# Mutating a minibinder against a Bacteroidales nucleotidyltransferase

The target is a nucleotidyltransferase from Bacteroidales.

Target sequence: MDRYQIIRIIHDYMSRKPVLKAWIFGSFARGEEKAQSDIDILFVPDFEHGSFTLLTHGGMYEDLKQLLGREVDLVVDGSLRPYAQESVERDKILVYERAS

Starting binder sequence: MEEELLKYTEKYLKQIAKIDDAALLKILENFLEEMKKAVKGGKIEKKSDIASKIASGIIQWAKRILKYNELSEESRKRAEKIIKKAKEFL

Co-folded model of the target and the binder:
Amino acid sequence: MDRYQIIRIIHDYMSRKPVLKAWIFGSFARGEEKAQSDIDILFVPDFEHGSFTLLTHGGMYEDLKQLLGREVDLVVDGSLRPYAQESVERDKILVYERAS
Amino acid sequence: MEEELLKYTEKYLKQIAKIDDAALLKILENFLEEMKKAVKGGKIEKKSDIASKIASGIIQWAKRILKYNELSEESRKRAEKIIKKAKEFL
């Protein structure tokens, strides 16, 4: 599974979930990933038009892990400490944004 | 009961994105305790799809602390313990 296939899978998956935006970040976004590297995903939940619960978050993790065949880190945007968030902001690459 | 647990998690998810690590760890421990009560009371099955998804969500939040935050040794051990306990439901 190449990089473009991974990004397309994430995009299509997020389009079916209560998500406003999603990015990849970390080593995968920088092109520095190893074969076993986690795929780091940052996303903005839609708390207003979809029910976003712990069940939703855990289900998305399980689905993405299965679809991508590798471990993922599924991080809610704004949940990181300021210094970690700043690093993510520099590296992140947009992979999904809900159309208006 | 399933609805009650989901309302509990929805309310706090909006808040926990903006709180410190110790408070987040406490919330995750409370989620585990509520899931344990629901299983013990027969409201959900321990190895069910819903229990697995809730446990996976707990693990994702605990991993976020471990991977992206600088932690005291105490906080790291709490997060690792949360992950270990949540995996019992997978």
């Amino acid at each position: 599974m190449d990089r473009y296939q991974i990004i397309r899978i994430i995009h299509d998956y997020m389009s079916r979930k209560p998500v406003l935006k999603a990015w990849i970040f970390g080593s995968f976004a920088r092109g520095e990933e190893k074969a076993q590297s986690d795929i780091d995903i940052l996303f903005v939940p839609d708390f207003e038009h979809g029910s976003f619960t712990l069940l939703t978050h855990g289900g998305m993790y399980e689905d993405l892990k299965q679809l991508l065949g590798r471990e993922v880190d599924l991080v809610v945007d704004g949940s990181l400490r300021p210094y970690a968030q700043e690093s993510v902001e520099r590296d992140k690459i947009l992979v999904y944004e809900r159309a208006s | 009961m399933e609805e009650e647990l989901l309302k509990y998690t929805e309310k706090y998810l909006k808040q926990i994105a903006k709180i410190d690590d110790a408070a987040l760890l406490k919330i995750l421990e409370n989620f585990l305790e509520e899931m344990k009560k629901a299983v013990k009371g027969g409201k959900i099955e321990k190895k069910s799809d819903i229990a697995s998804k809730i446990a996976s969500g707990i693990i994702q939040w605990a991993k976020r602390i471990l991977k992206y935050n600088e932690l005291s040794e105490e906080s790291r051990k709490r997060a690792e313990k949360i992950i270990k306990k949540a995996k019992e439901f997978l």

Every structure and every effect on binding described here is predicted by computation, not measured.

Round 1. The starting binder serves as the baseline and takes the mutation K to V at position 67, in helix 3, where the lysine forms salt bridges with target D40 and D73. Predicted affinity is lower. The variant has no reliable binding pose, but a short, neutral valine presumably cannot replace the charge pairing.

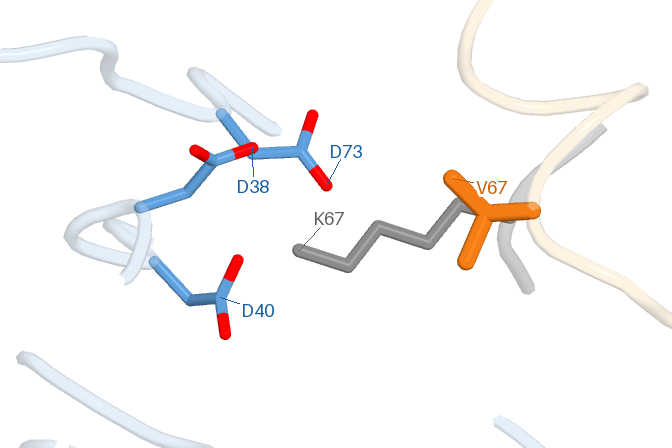
K to V at binder position 67, with the old side chain gray, the new one orange and target D38, D40 and D73 blue. Dashes in these pictures mark polar contacts in a single prediction; some don't hold up in repeat predictions, and the text doesn't count them.

Round 2. Helix 3 receives I to M at position 58, R to K at position 64 and Y to R at position 68. Binder I58 touches target L54; binder R64 lies against target V75, S79 and L80, hydrogen-bonding to the S79 backbone; binder Y68 meets target F25 and L80 and hydrogen-bonds to D40. Computed binding goes down. The pose is uncertain, and no single mutation can be blamed.

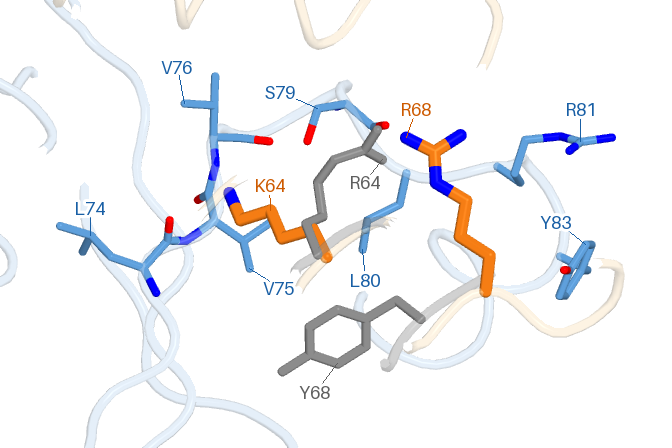
Y to R at position 68 and R to K at position 64, overlaid on the baseline pose near target V75, S79 and L80.

Round 3. Y to V at position 68 removes the ring that rests on target F25 and L80 and the hydroxyl that bonds to target D40. This variant is expected to be a weaker binder. It cannot be placed with confidence, though valine is probably too short to reach those partners.

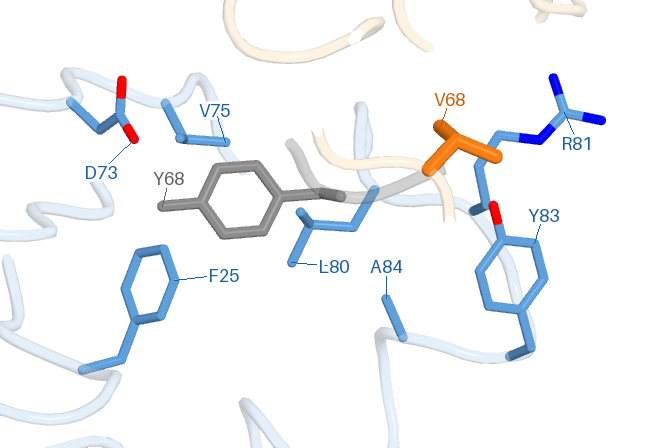
Y to V at position 68, near target F25, D73, L80 and A84.

Round 4. E to D at position 70 shortens a loop residue whose backbone hydrogen-bonds to target Y83. The modelled interface deteriorates, and no dependable pose emerges. Aspartate keeps both backbone and charge, so the contacts do not explain this.

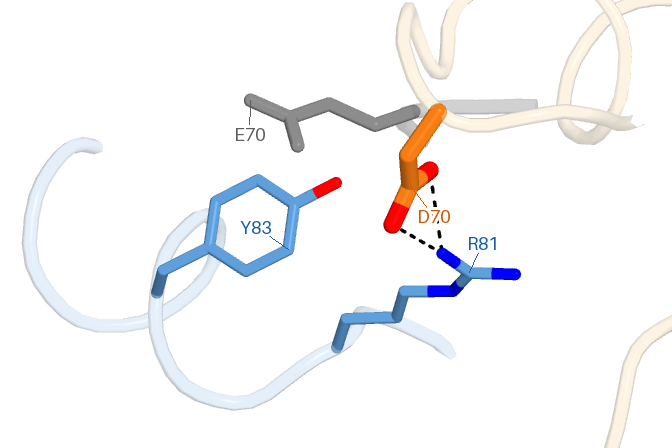
E to D at position 70, beside target R81 and Y83.

Round 5. The mutations are Q to K at position 60, W to I at position 61 and E to W at position 70. In helix 3, binder Q60 touches target Y61 and bonds to the L74 backbone, while binder W61 contacts target H57, V76 and S79, hydrogen-bonding to H57. Binder E70 has its backbone bond to target Y83. Predicted affinity is far lower. Losing the large indole may contribute, but the pose is unresolved and the effects cannot be separated.

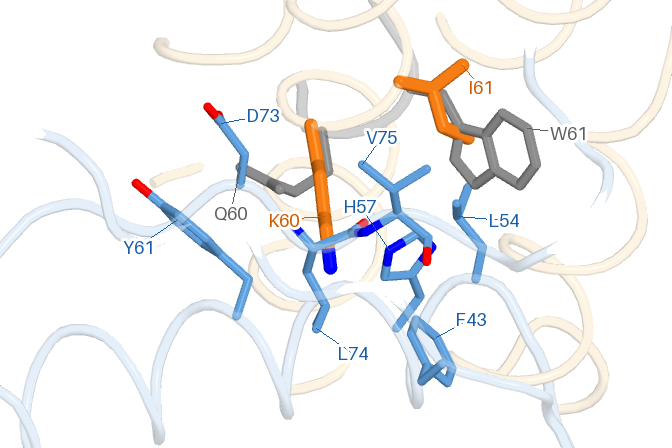
W to I at position 61 and Q to K at position 60, overlaid on the baseline pose near target H57, Y61 and L74.

Round 6. I to K at position 58 replaces a nonpolar side chain that sits against target L54. Computed binding falls. No convincing pose is found; a charged group is plausibly a poor neighbour for that leucine.

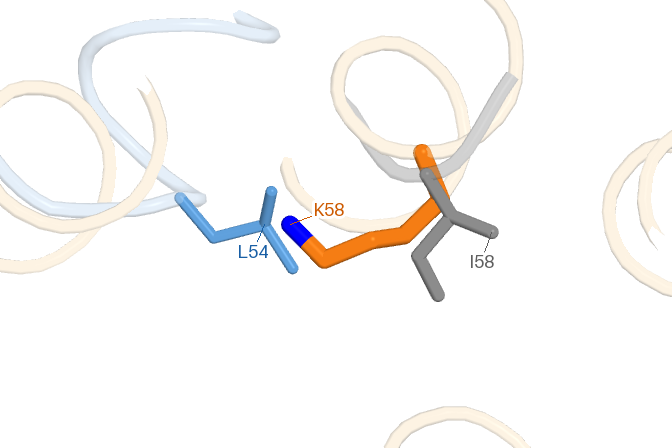
I to K at position 58, overlaid on the baseline pose beside target L54.

Round 7. R to Q at position 64 changes the residue that spans target V75, S79 and L80 and bonds to the S79 backbone. The modelled interface improves greatly, and this variant becomes the baseline. Glutamine still touches target V75 and L80 and hydrogen-bonds to S79. In helix 1, binder L13 trades target F52 and T53 for F47 and V76, and the backbone of binder A17 bonds to target R81. A shorter, neutral side chain may suit this partly nonpolar patch and let the binder settle differently.

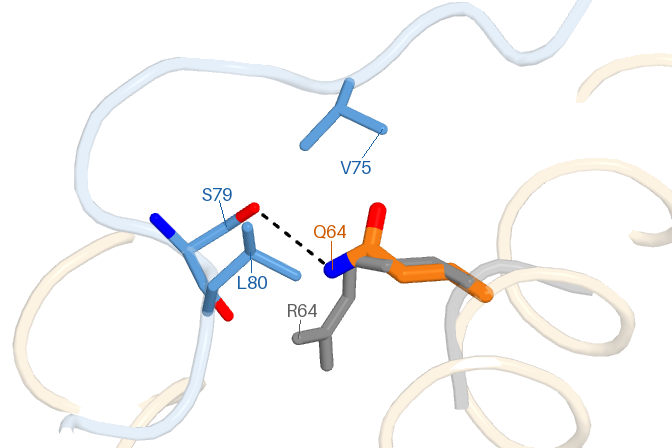
R to Q at position 64, with target V75, S79 and L80.

Round 8. K to R at position 67 alters the partner in the salt bridges to target D40 and D73. Predicted affinity is higher, and the mutation joins the baseline. Arginine keeps the bridges and also presses against target D73. Considered alongside the valine result, this suggests that the acidic pair favors a positive charge, especially a broad guanidinium group.

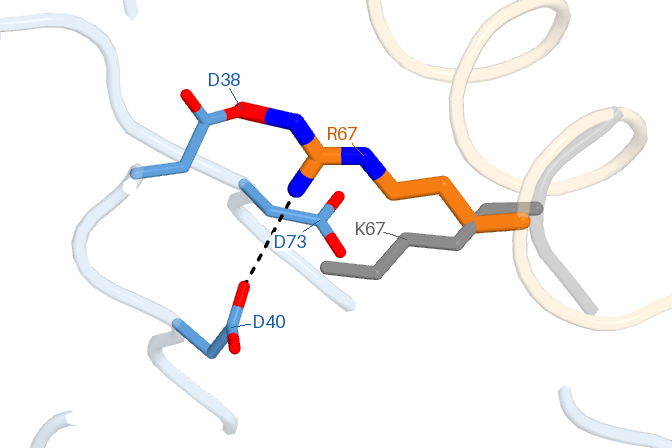
K to R at position 67, with target D38, D40 and D73.

Round 9. W to Y at position 61 swaps the aromatic side chain now lying against target H57 and S79. The result is expected to be a weaker binder. Tyrosine touches target L54 and H57, while binder Y8 loses its hold on target H57 and its backbone bond to F52. The smaller ring may unsettle how helix 1 sits.

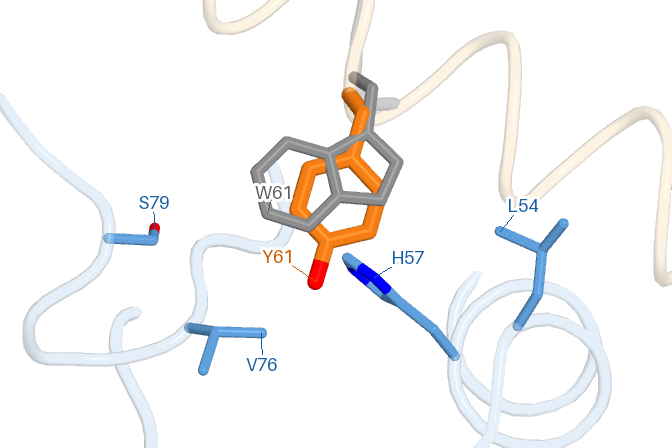
W to Y at position 61, among target L54, H57, V76 and S79.

Round 10. S to K at position 56 enlarges a helix 3 residue that nestles against target G58, Y61 and E62 and hydrogen-bonds to E62. Computed binding drops sharply. Lysine gains a salt bridge to target E62 but leaves G58, and binder Y8 parts from target F52 and T53. A close fit probably matters more here than complementary charge.

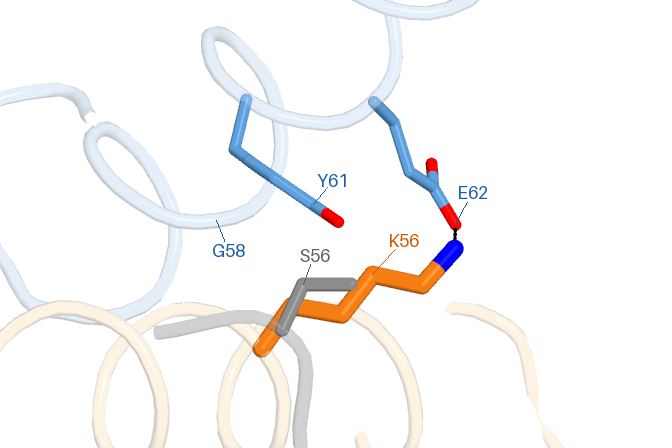
S to K at position 56, with target G58, Y61 and E62.

Round 11. A to M at position 17 lengthens a helix 1 side chain that touches target S79. Predicted affinity is lower. Methionine additionally reaches target F47, V76 and G78, but binder Y8 loses target F52 and T53. The bulk may shift the helix, showing how local gains can carry costs elsewhere.

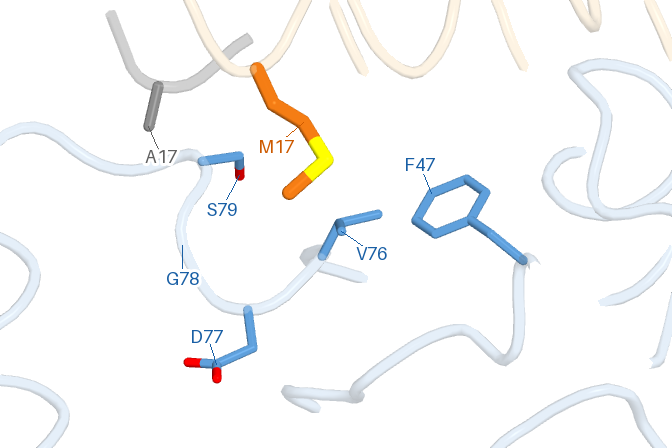
A to M at position 17, with the old binder overlaid on the new pose near target F47, V76, G78 and S79.

Round 12. This round combines L to M at position 13, Q to R at position 60 and Q to D at position 64. Binder L13 contacts target F47 and V76; binder Q60 touches target Y61 and bonds to the V72 and L74 backbones; binder Q64 meets target V75, L80 and S79. The modelled interface deteriorates severely, leaving no trustworthy pose. Disrupted glutamine hydrogen bonds are a possible cause, though no mutation is tested alone.

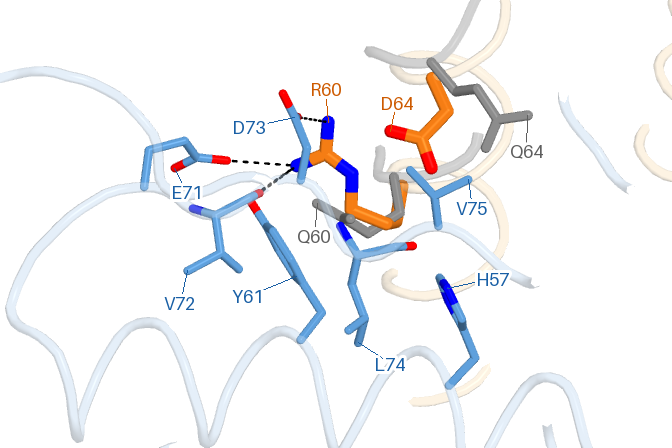
Q to R at position 60 and Q to D at position 64, near target Y61, V72, D73, L74 and V75.

Round 13. L to R at position 24 and N to L at position 30, both in helix 2, accompany W to Y at position 61. Neither helix 2 residue consistently touches the target, while binder W61 rests on target H57 and S79. Computed binding goes up, and all three mutations enter the baseline. Binder R24 hydrogen-bonds to the target S79 backbone, despite the like charge of target R81 nearby, and binder L30 makes no lasting contact. Binder Y61 meets target L54, H57 and V76 and hydrogen-bonds to H57. Helix 1 contacts shift too, with binder L6 and T9 gaining and Y8 losing. Because tyrosine alone lowers predicted affinity, the gain seems to need at least one helix 2 mutation.

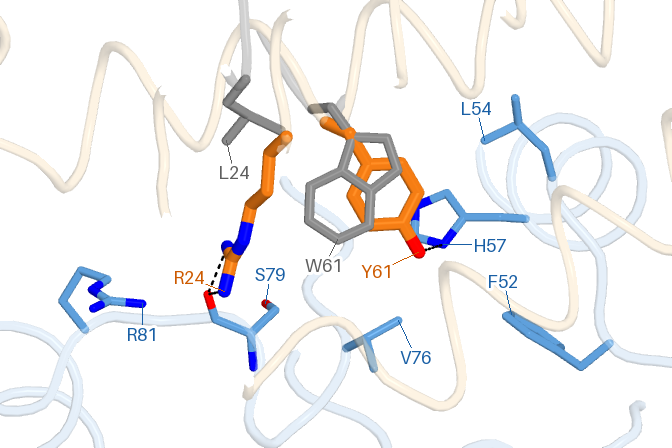
W to Y at position 61 and L to R at position 24, with target L54, H57, V76, S79 and R81.

Round 14. R to H at position 24 replaces the arginine that bonds to the target S79 backbone near target R81. A weaker binder is expected. Histidine finds no stable partner on the target, which suggests that arginine's reach and hydrogen bond outweigh any charge repulsion.

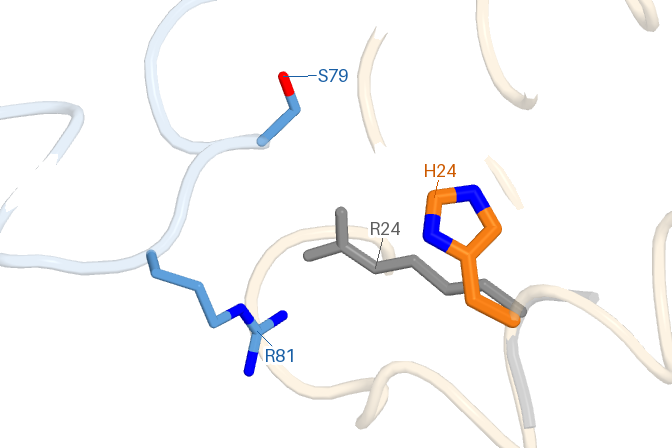
R to H at position 24, near target S79 and R81.

Round 15. The binder takes T to Q at position 9, I to V at position 19 and K to Q at position 53. In its helix 1, T9 touches target L54 and bonds to that residue's backbone; its loop residue I19 grazes target R81; in its helix 3, K53 lies along target L55, G58 and G59. Predicted affinity is much lower. Both glutamines preserve the old contacts, and the valine backbone bonds to target R81. However, binder E10 loses target F52 and T53, and binder I58 loses target L54. These indirect losses may matter, but cannot be traced to one mutation.

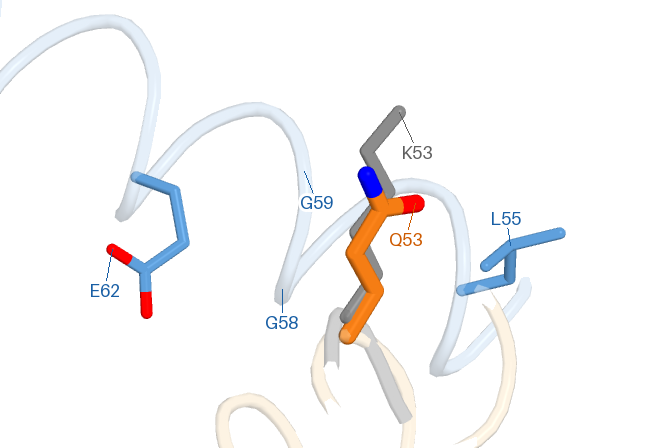
K to Q at position 53, with target L55, G58, G59 and E62.

Round 16. D to Y at position 20 changes a loop residue that only brushes target R81. Computed binding goes down steeply. Tyrosine is just as peripheral, while binder E10 loses target F47, F52 and T53. The local contacts do not explain so large an effect.

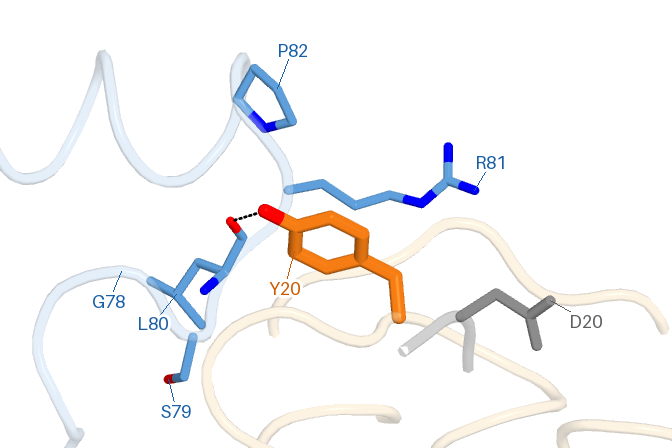
D to Y at position 20, near target S79, L80, R81 and P82.

Round 17. L to R at position 13 comes with I to L at position 19 and E to Q at position 70. Binder L13 now sits against target F47, F52 and T53, binder I19 skims target R81, and binder E70 has no persistent contact. The modelled interface deteriorates markedly. Arginine retains only target F47, the new leucine's backbone bonds to target R81, and glutamine stays unengaged. Binder E10 and I58 also lose contacts. A charge in the aromatic patch is a plausible cause, though it is not isolated.

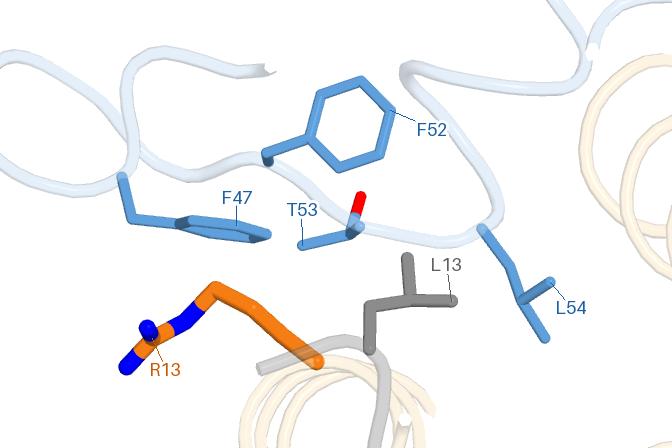
L to R at position 13, with target F47, F52, T53 and L54.

Round 18. L to Y at position 6 changes a helix 1 residue that contacts target T53 and L55. Predicted affinity is essentially unchanged, and the baseline stays. Tyrosine touches the same residues, with mixed gains and losses elsewhere, so this position appears to tolerate a larger side chain without benefiting.

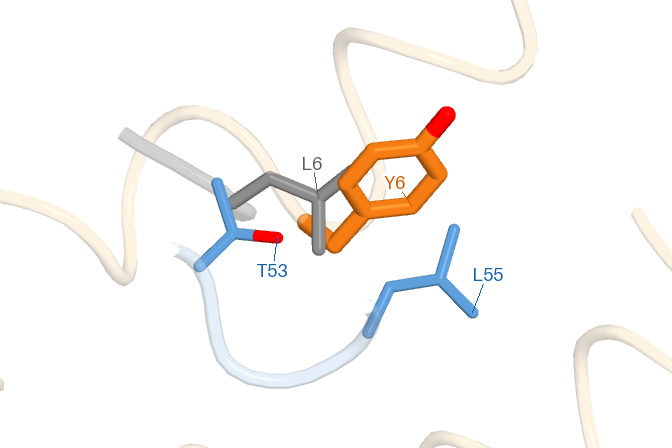
L to Y at position 6, with target T53 and L55.

The best design overall comes from round 13 and is expected to be a far stronger binder than the start, with a confidently modelled interface. It carries L to R at position 24, N to L at position 30, W to Y at position 61, R to Q at position 64 and K to R at position 67.

Final binder sequence: MEEELLKYTEKYLKQIAKIDDAARLKILELFLEEMKKAVKGGKIEKKSDIASKIASGIIQYAKQILRYNELSEESRKRAEKIIKKAKEFL

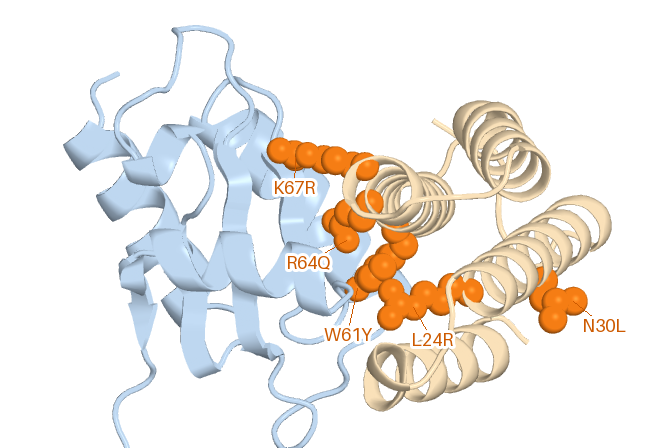
The whole final complex, with the target pale blue, the binder pale orange and the side chains that differ from the start as orange spheres.

For this target, the predictions favor an interface carried mainly by binder helix 3. The clearest preferences are neutral glutamine at position 64, which finally bonds to target D73 and the L74 backbone; arginine at 67, facing target D40 and D73; and small, polar serine at 56, close to target G58 and E62. They also favor keeping nonpolar isoleucine at 58 against target L54 and tyrosine at 68 against target F25 and L80. Glutamine at 60 hydrogen-bonds to the target backbone, though its contribution is never isolated. Position 61 presents an aromatic ring to target H57, with tyrosine favored only alongside the helix 2 mutations.

Elsewhere on the binder, arginine at 24 reaches the target S79 backbone, while L6, T9, E10 and L13 cover target F47 and the stretch from F52 to L55. The predictions argue against long, charged side chains at 56 or 58, and probably at 13, against added bulk at 17, and against valine at 67 or 68. Loop positions 20 and 70 also deserve caution, since mutations there can lower predicted affinity even though their side chains contribute little direct contact.